Oily side chains gain from being buried, while charged ones give up water at a cost unless they find a partner. A binder must manage both on this site of the endoribonuclease YbeY from [Eubacterium] brachy, where aromatic rings lie among acidic and basic groups. The starting design is a 64-residue minibinder with two helices.

Target: MIRIITNIEVAQDKKAFQNFDIDGEIKNKMDAIVEEALIQEGVAVEIIQSKHIELELSFSMVTEDCIRRINEEFRNVDKVTDVLSFPQYEDIDEVRTEIKKTMQNGWSNENVNEASCAFKVPIFIGDVIICYDVIKKQAEEFGHSLEREFLYLFTHSVCHLLGHDHMEEEEKIHMRKKEESIMNVIDVSRKL

Starting design: MSEEKRRRLEELIDYLRFIIIRYGELFEQHPPSSERYFLAMRHFRRIVREILLKIRDVLSSDDQ

Predicted starting complex, target first:
């Protein structure tokens, strides 16, 4: 199963955060993005939906000052940015290897009892950090909805967490096609 | 202590041991100054805290 650990820091404009429904409809779309991204990377649906494995990421919505400090501390860049992502694994092959180890050598429920199997084996893929004030300004400046801007950036970040290794030009084109494919699937699924 | 309560505690302790071993291997693969070590340590601390809270809850529950 997928678990997004959501952390929302106090924004200077708390009313804007309250209108951004990250605990409702947008949360469902974020879950669907992560699921679809994993499917496109060749992770079997049965594993993604398994009650024994929890594929986790941490998501934080932060202020400009917060993301600048994080960017300086970990990337040596003293600038505000729209997003930072911090993958736990080098690429999707390492993620698949960790899943395989878990299925072979990990926590086995020899008593195959779904009701008592409250303990899921976590596989933490990393952190996504998005600056609310930046995406709000970008949405206003370009005439896009805030939701659309956020979901695209989140999709981009999830794809980066799963395949963030040094990318050649062909790989960048392939990644953009994956991002577009994911966005199209969630739009079709939600409209129907 | 009831058998059900003892069984749940044993499962939580076994799960905690598994988590410690799994993250111990991950920590050995990365320098302590690395970004991946830092991320792994944050995640490990969160999981251990969750397990310890569940152990406390089992210990404070009424025997059934």
């Amino acid at each position: 199963m997928i678990r997004i650990i959501t952390n929302i820091e106090v924004a200077q404009d708390k009313k804007a955060f309250q209108n951004f429904d990250i605990d409702g409809e947008i949360k469902n779309k974020m879950d669907a993005i992560v699921e679809e991204a994993l499917i496109q990377e060749g992770v079997a649906v049965e594993i993604i939906q398994s009650k024994h494995i929890e594929l986790e990421l941490s998501f934080s919505m932060v202020t400009e000052d917060c993301i600048r400090r994080i960017n300086e501390e970990f990337r040596n860049v003293d600038k505000v940015t729209d997003v930072l992502s911090f993958p736990q694994y080098e690429d999707i092959d390492e993620v698949r290897t960790e899943i395989k180890k878990t299925m072979q050598n990990g926590w086995s429920n020899e008593n195959v009892n779904e009701a008592s199997c409250a303990f899921k084996v976590p596989i933490f893929i990393g952190d996504v950090i998005i600056c609310y004030d930046v995406i709000k300004k970008q949405a206003e400046e370009f005439g896009h909805s805030l939701e659309r801007e956020f979901l695209y950036l989140f999709t981009h970040s999830v794809c980066h967490l799963l395949g963030h290794d040094h990318m050649e030009e062909e790989e960048k084109i392939h990644m953009r096609k994956k991002e577009e494919s994911i966005m199209n699937v969630i739009d079709v699924s939600r409209k129907l | 202590m009831s058998e059900e309560k003892r069984r749940r505690l044993e499962e939580l302790i076994d799960y905690l041991r598994f988590i410690i071993i799994r993250y111990g291997e991950l920590f050995e693969q990365h320098p302590p100054s690395s970004e991946r070590y830092f991320l792994a340590m944050r995640h490990f601390r969160r999981i251990v805290r969750e397990i310890l809270l569940k152990i406390r809850d089992v210990l404070s529950s009424d025997d059934q």

Every structure and binding outcome here is a computer prediction, not a measurement. Each variant makes swaps in the best binder design so far and is compared with it.

## Variant 1

Binder Leu12 rests on target Phe119, while binder Arg36 contacts target Gln88 and forms a salt bridge with Glu90. What do L12A and R36K do?

Prediction: The variant scores above the start, and both swaps are kept. Ala12 still reaches target Phe119, now joined by binder Lys54. Lys36 retains the arginine's partners and adds a hydrogen bond to the backbone of target Pro87. That bond may help, though neither swap is tested alone.

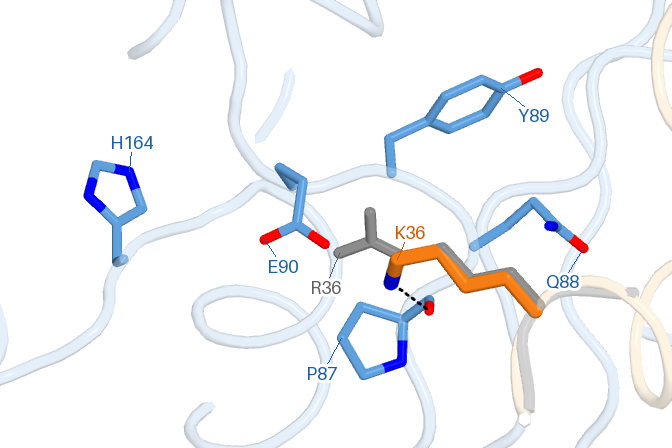
R36K near target Pro87, Gln88 and Glu90, with the old side chain gray, the new one orange and target residues blue. Throughout, dashed lines are the polar contacts of just the one model drawn; the description keeps to bonds found in a majority of the models.

## Variant 2

Binder Tyr15 lies against target Trp107, Phe119 and Lys120, hydrogen bonding to the Lys120 backbone. How does Y15F, which removes the hydroxyl, fare?

Prediction: The calculation favors it, and Phe15 is carried forward. The hydrogen bond goes, but the ring keeps its neighbors and gains target Val121. In this oily patch, the hydroxyl probably does not repay the cost of leaving water.

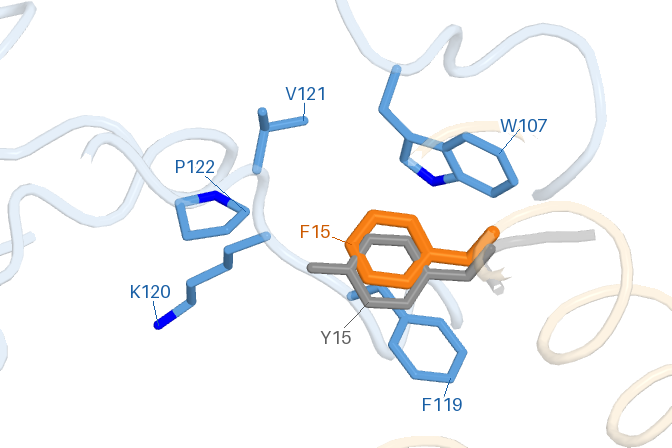
Y15F among target Trp107, Phe119, Lys120 and Val121.

## Variant 3

Binder Arg7 has no lasting target contact, and binder Ile47 sits on target Pro122. What follows from R7T and I47V?

Prediction: The pair scores above the best design so far and is retained. Thr7 makes no steady contact, and the smaller Val47 still meets target Pro122. Binder His43 trades its hydrogen bond with target Glu56 for one with Asp127. These shifts do not clearly explain the gain.

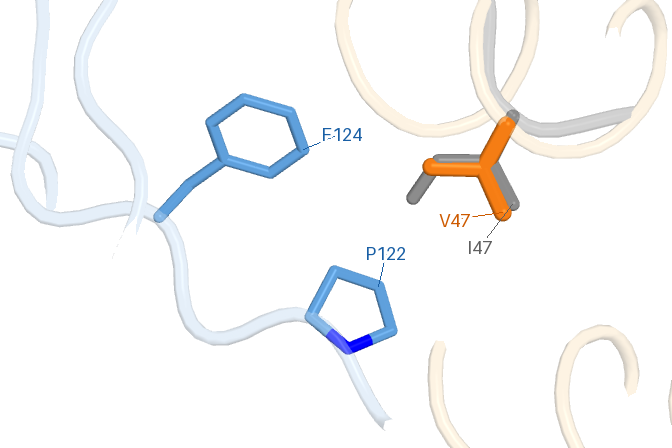
I47V beside target Pro122 and Phe124.

## Variant 4

Binder Arg22 pairs with target Glu98 and hydrogen bonds to Thr102. Binder Lys36 holds target Pro87 and Gln88, and binder Glu50 pairs with target Arg3. How do R22M, K36R and E50N compare?

Prediction: This variant is disfavored and set aside. Met22 only leans on target Val121, and Asn50 has no steady partner. Arg36 forms a salt bridge with target Glu90 but lacks the Pro87 bond. Losing the two original charge pairs plausibly outweighs the new one.

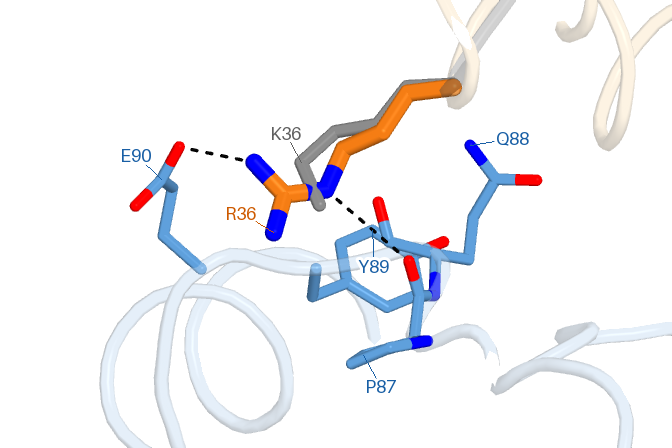
K36R near target Pro87, Gln88, Tyr89 and Glu90.

## Variant 5

Binder Asp14 grazes target Trp107, while binder Phe15 nestles among target Trp107, Phe119, Lys120 and Val121. What happens with D14N and F15V?

Prediction: The variant scores below the best design so far. Asn14 settles against target Trp107, but Val15 no longer reaches Lys120, and binder Arg22 loses its bond to target Thr102. Valine probably fills this patch less well than a ring, although D14N may contribute.

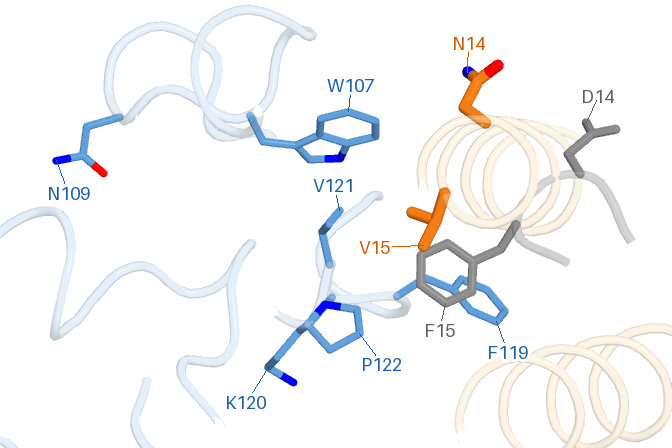
F15V and D14N near target Trp107, Phe119, Lys120 and Val121.

## Variant 6

Binder Arg22 engages target Glu98 and Thr102. What is the effect of R22Y alone?

Prediction: The calculation disfavors it, so arginine stays. Tyr22 hydrogen bonds to target Glu98, but the salt bridge and the Thr102 contacts vanish. As with methionine, a neutral side chain seems a poor substitute for a positive charge beside this acid.

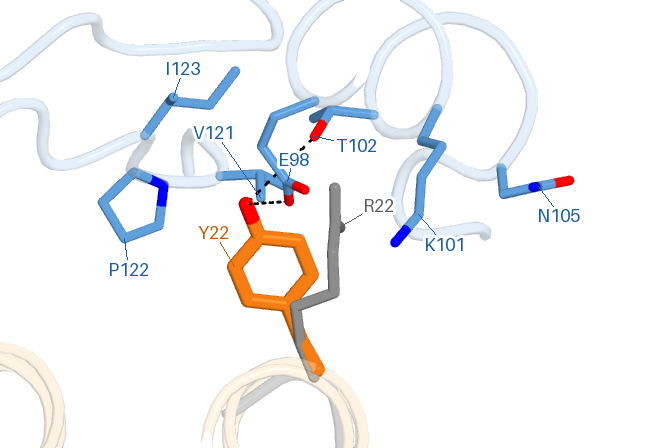
R22Y near target Glu98, Thr102 and Val121.

## Variant 7

Binder Tyr23 brushes target Pro122 and Phe124. Binder Lys36 lies along target Gln88, hydrogen bonding to it and to Pro87. Where do Y23R and K36Q lead?

Prediction: The result scores far below the best design so far. Arg23 remains marginal, and Gln36 keeps only a backbone hydrogen bond with target Gln88. A weaker hold on that loop, or a new charge near oily residues, could be responsible.

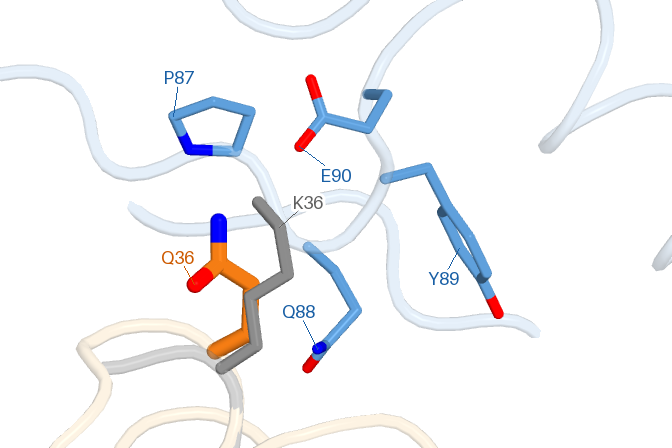
K36Q beside target Pro87, Gln88, Tyr89 and Glu90.

## Variant 8

Binder Lys54 rests against target Phe119. What does K54Y do?

Prediction: It scores about level, and lysine stays. Tyr54 touches both Phe119 and Ala118 of the target, so an extra contact does not guarantee stronger predicted binding.

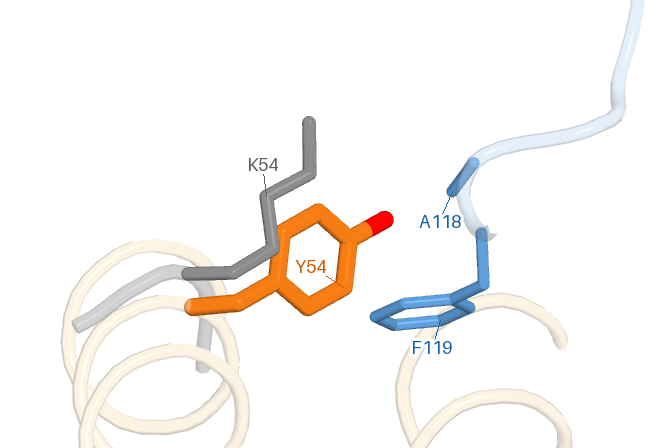
K54Y next to target Ala118 and Phe119.

## Variant 9

Binder Leu39 contacts target Phe86 and Gln88, and the backbone of binder Ala40 hydrogen bonds to that glutamine. Binder Asp62, in the tail, has no steady partner. How do L39F, A40L and D62P fare?

Prediction: The variant is favored, and all three swaps are carried forward. Phe39 meets target Phe74, Phe86 and Asp127, Leu40 covers target Gln88, and Pro62 stays clear. Binder Arg22 gains a bond to the backbone of target Pro122. Fuller nonpolar packing may outweigh the polar links lost to target Lys101 and Asp127, but no single swap can be credited.

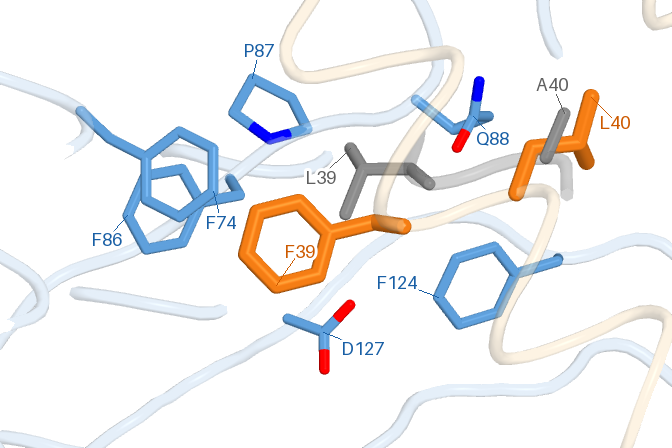
L39F and A40L near target Phe74, Phe86, Gln88 and Asp127.

## Variant 10

Binder Arg22 now engages target Glu98, Thr102, Val121 and Pro122. Binder His30 skims target Gln88, and binder His43 lies against target Glu56 and Phe124. What comes of R22Y, H30L and H43D?

Prediction: The calculation strongly disfavors them. The binder takes a different pose, in which none of the three new residues holds a steady target contact. R22Y scores lower even alone, so it probably contributes.

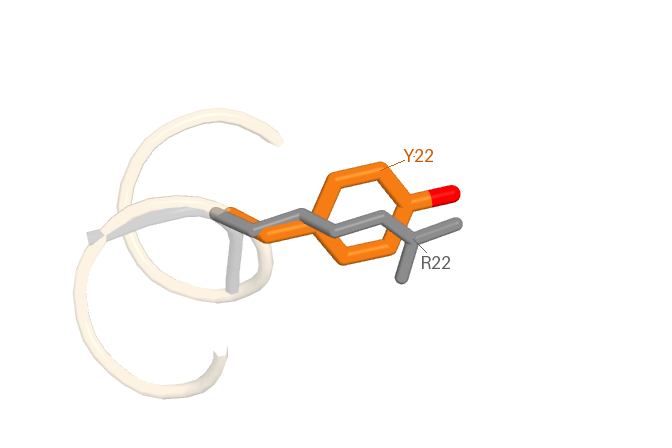
R22Y, with the earlier binder overlaid on the variant's pose and no target residue near enough to draw.

## Variant 11

Binder Phe18 covers target Gly106, Trp107 and Val121, and binder Leu40 meets target Gln88. Binder Arg46 sits by target Ile5 and Arg3, pairing with Glu56. How do F18Y, L40F and R46Q compare?

Prediction: Together they score below the best design so far. Tyr18 and Phe40 keep the same partners, while Gln46 retains only target Ile5. Binder Lys36 also loses its backbone bond with target Gln88. The missing salt bridge is a plausible cause, despite relief from the like charge of target Arg3.

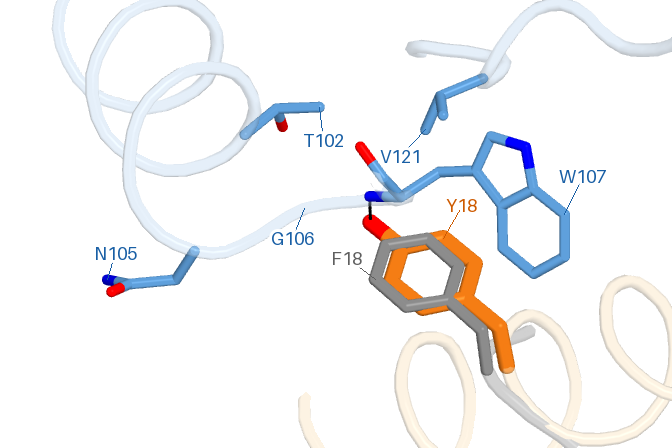
F18Y near target Gly106, Trp107 and Val121.

## Variant 12

Binder Thr7 has no steady target contact. Binder Glu35 lies against target Phe74 and Phe86 and pairs with Arg75. What do T7R and E35T do?

Prediction: The calculation shows no clear preference, and neither swap is kept. Arg7 finds no partner, and Thr35 preserves both ring contacts without the salt bridge. That charge pair appears dispensable in this setting.

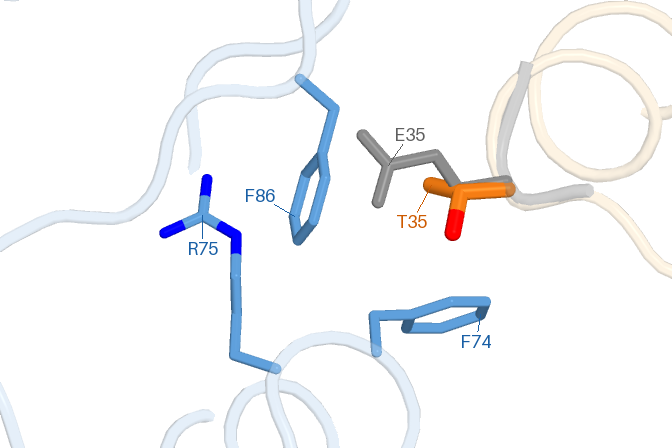
E35T beside target Phe74, Arg75 and Phe86.

## Variant 13

Binder Glu35 contacts target Phe74, Arg75 and Phe86, while binder His43 contacts target Glu56 and Phe124. What happens when E35T is paired with H43D?

Prediction: The pair scores far below the best design so far. The binder cannot be placed reliably on the target, so there are no trustworthy contacts to explain the drop.

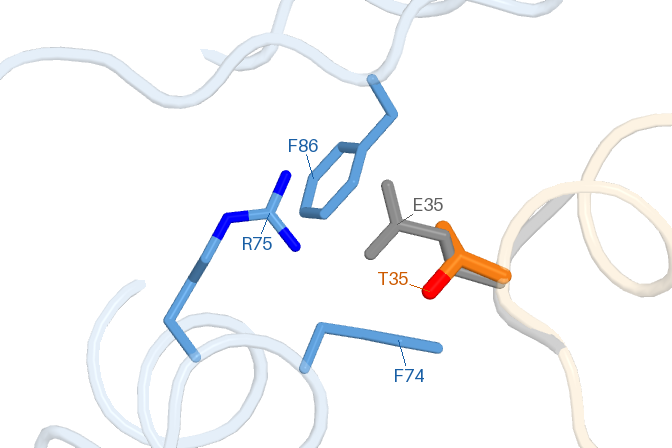
E35T near target Phe74, Arg75 and Phe86, with the variant overlaid on the earlier design's pose.

## Variant 14

Binder His43 sits against target Glu56 and Phe124. How does H43D fare alone?

Prediction: It scores about the same, and histidine stays. Asp43 keeps target Phe124 but puts a negative charge near Glu56. In possible compensation, binder Arg42 bonds to target Ser58 and Asp127, and binder Phe39 reaches target Phe124. The large drops in variants 10 and 13 therefore seem to depend on the combinations.

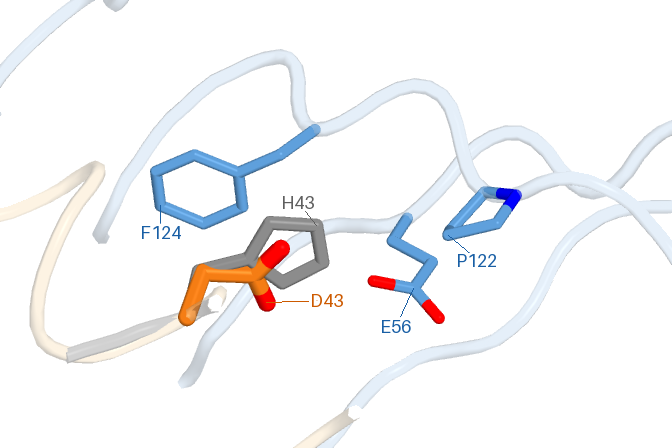
H43D near target Glu56, Pro122 and Phe124.

## Variant 15

Binder Lys54 still touches target Phe119. What does K54Y do now that Phe39 and Leu40 are present?

Prediction: It is neither favored nor disfavored, and is not kept. Tyr54 holds the same partner, while binder His43 slips off target Glu56. The lysine's carbon chain and a ring apparently serve equally well.

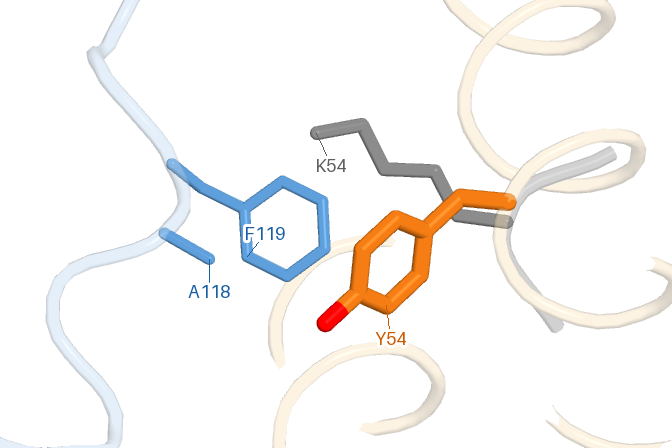
K54Y beside target Ala118 and Phe119.

## Variant 16

Binder His43 meets target Glu56 and Phe124, and binder Lys54 meets target Phe119. How do H43D and K54Y behave together?

Prediction: They score level with the best design so far, which stands. Tyr54 stays on target Phe119, and Asp43 again sits near target Glu56, with the same possibly compensating contacts as in variant 14.

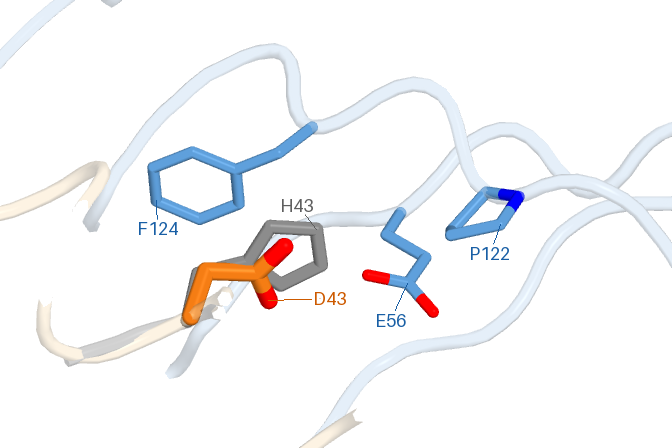
H43D beside target Glu56, Pro122 and Phe124.

## Variant 17

Binder Phe27 and Ser61 lack steady target contacts, while binder Lys54 lies on target Phe119. What results from F27L, K54Y and S61E?

Prediction: The outcome is essentially unchanged, and none is kept. Leu27 and Glu61 find no partners and Tyr54 preserves the existing contact, probably leaving the interface much as it was.

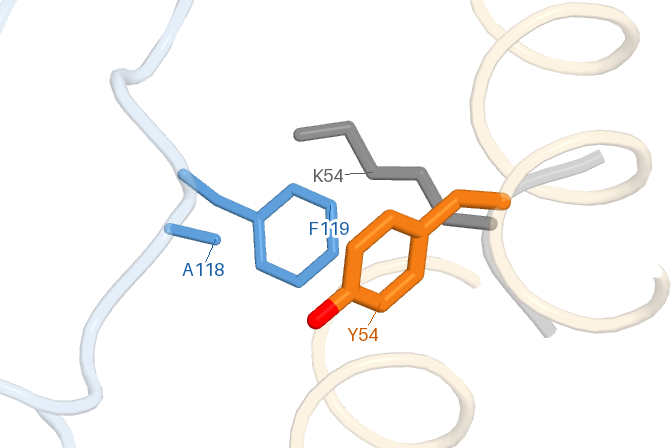
K54Y near target Ala118 and Phe119.

## What the target wants

The overall best is variant 9, which scores far above the start and has a confidently predicted interface. It carries R7T, L12A, Y15F, R36K, L39F, A40L, I47V and D62P.

Final design: MSEEKRTRLEEAIDFLRFIIIRYGELFEQHPPSSEKYFFLMRHFRRVVREILLKIRDVLSSPDQ

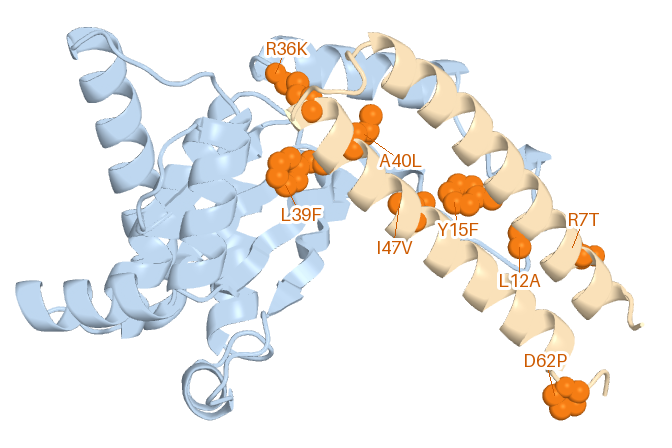
The final complex, with the target pale blue, the binder pale orange and side chains that differ from the start as orange spheres.

The predictions favor nonpolar cover for two aromatic patches. Binder Phe15 and Phe18 lie on the one around target Trp107, Phe119 and Val121, and phenylalanine is preferred to tyrosine at position 15. Binder Phe38 and Phe39 serve the other, formed by target Phe74 and Phe86, with binder Leu40 on nearby Gln88. Compact side chains suffice at binder positions 12 and 47.

Among charges, the clearest preference is for binder Arg22 facing target Glu98. Evidence from combined swaps also supports binder Lys36 at the target's Gln88 loop, binder Arg46 opposite target Glu56, and binder Glu50 opposite target Arg3. Binder position 54 accepts lysine or tyrosine.

The predictions argue against neutralizing binder Arg22 and, less directly, against shrinking the ring at 15 or combining Y23R with K36Q. They also warn against stacking swaps that seem harmless: E35T and H43D each appear in variants that score level, yet together they are strongly disfavored.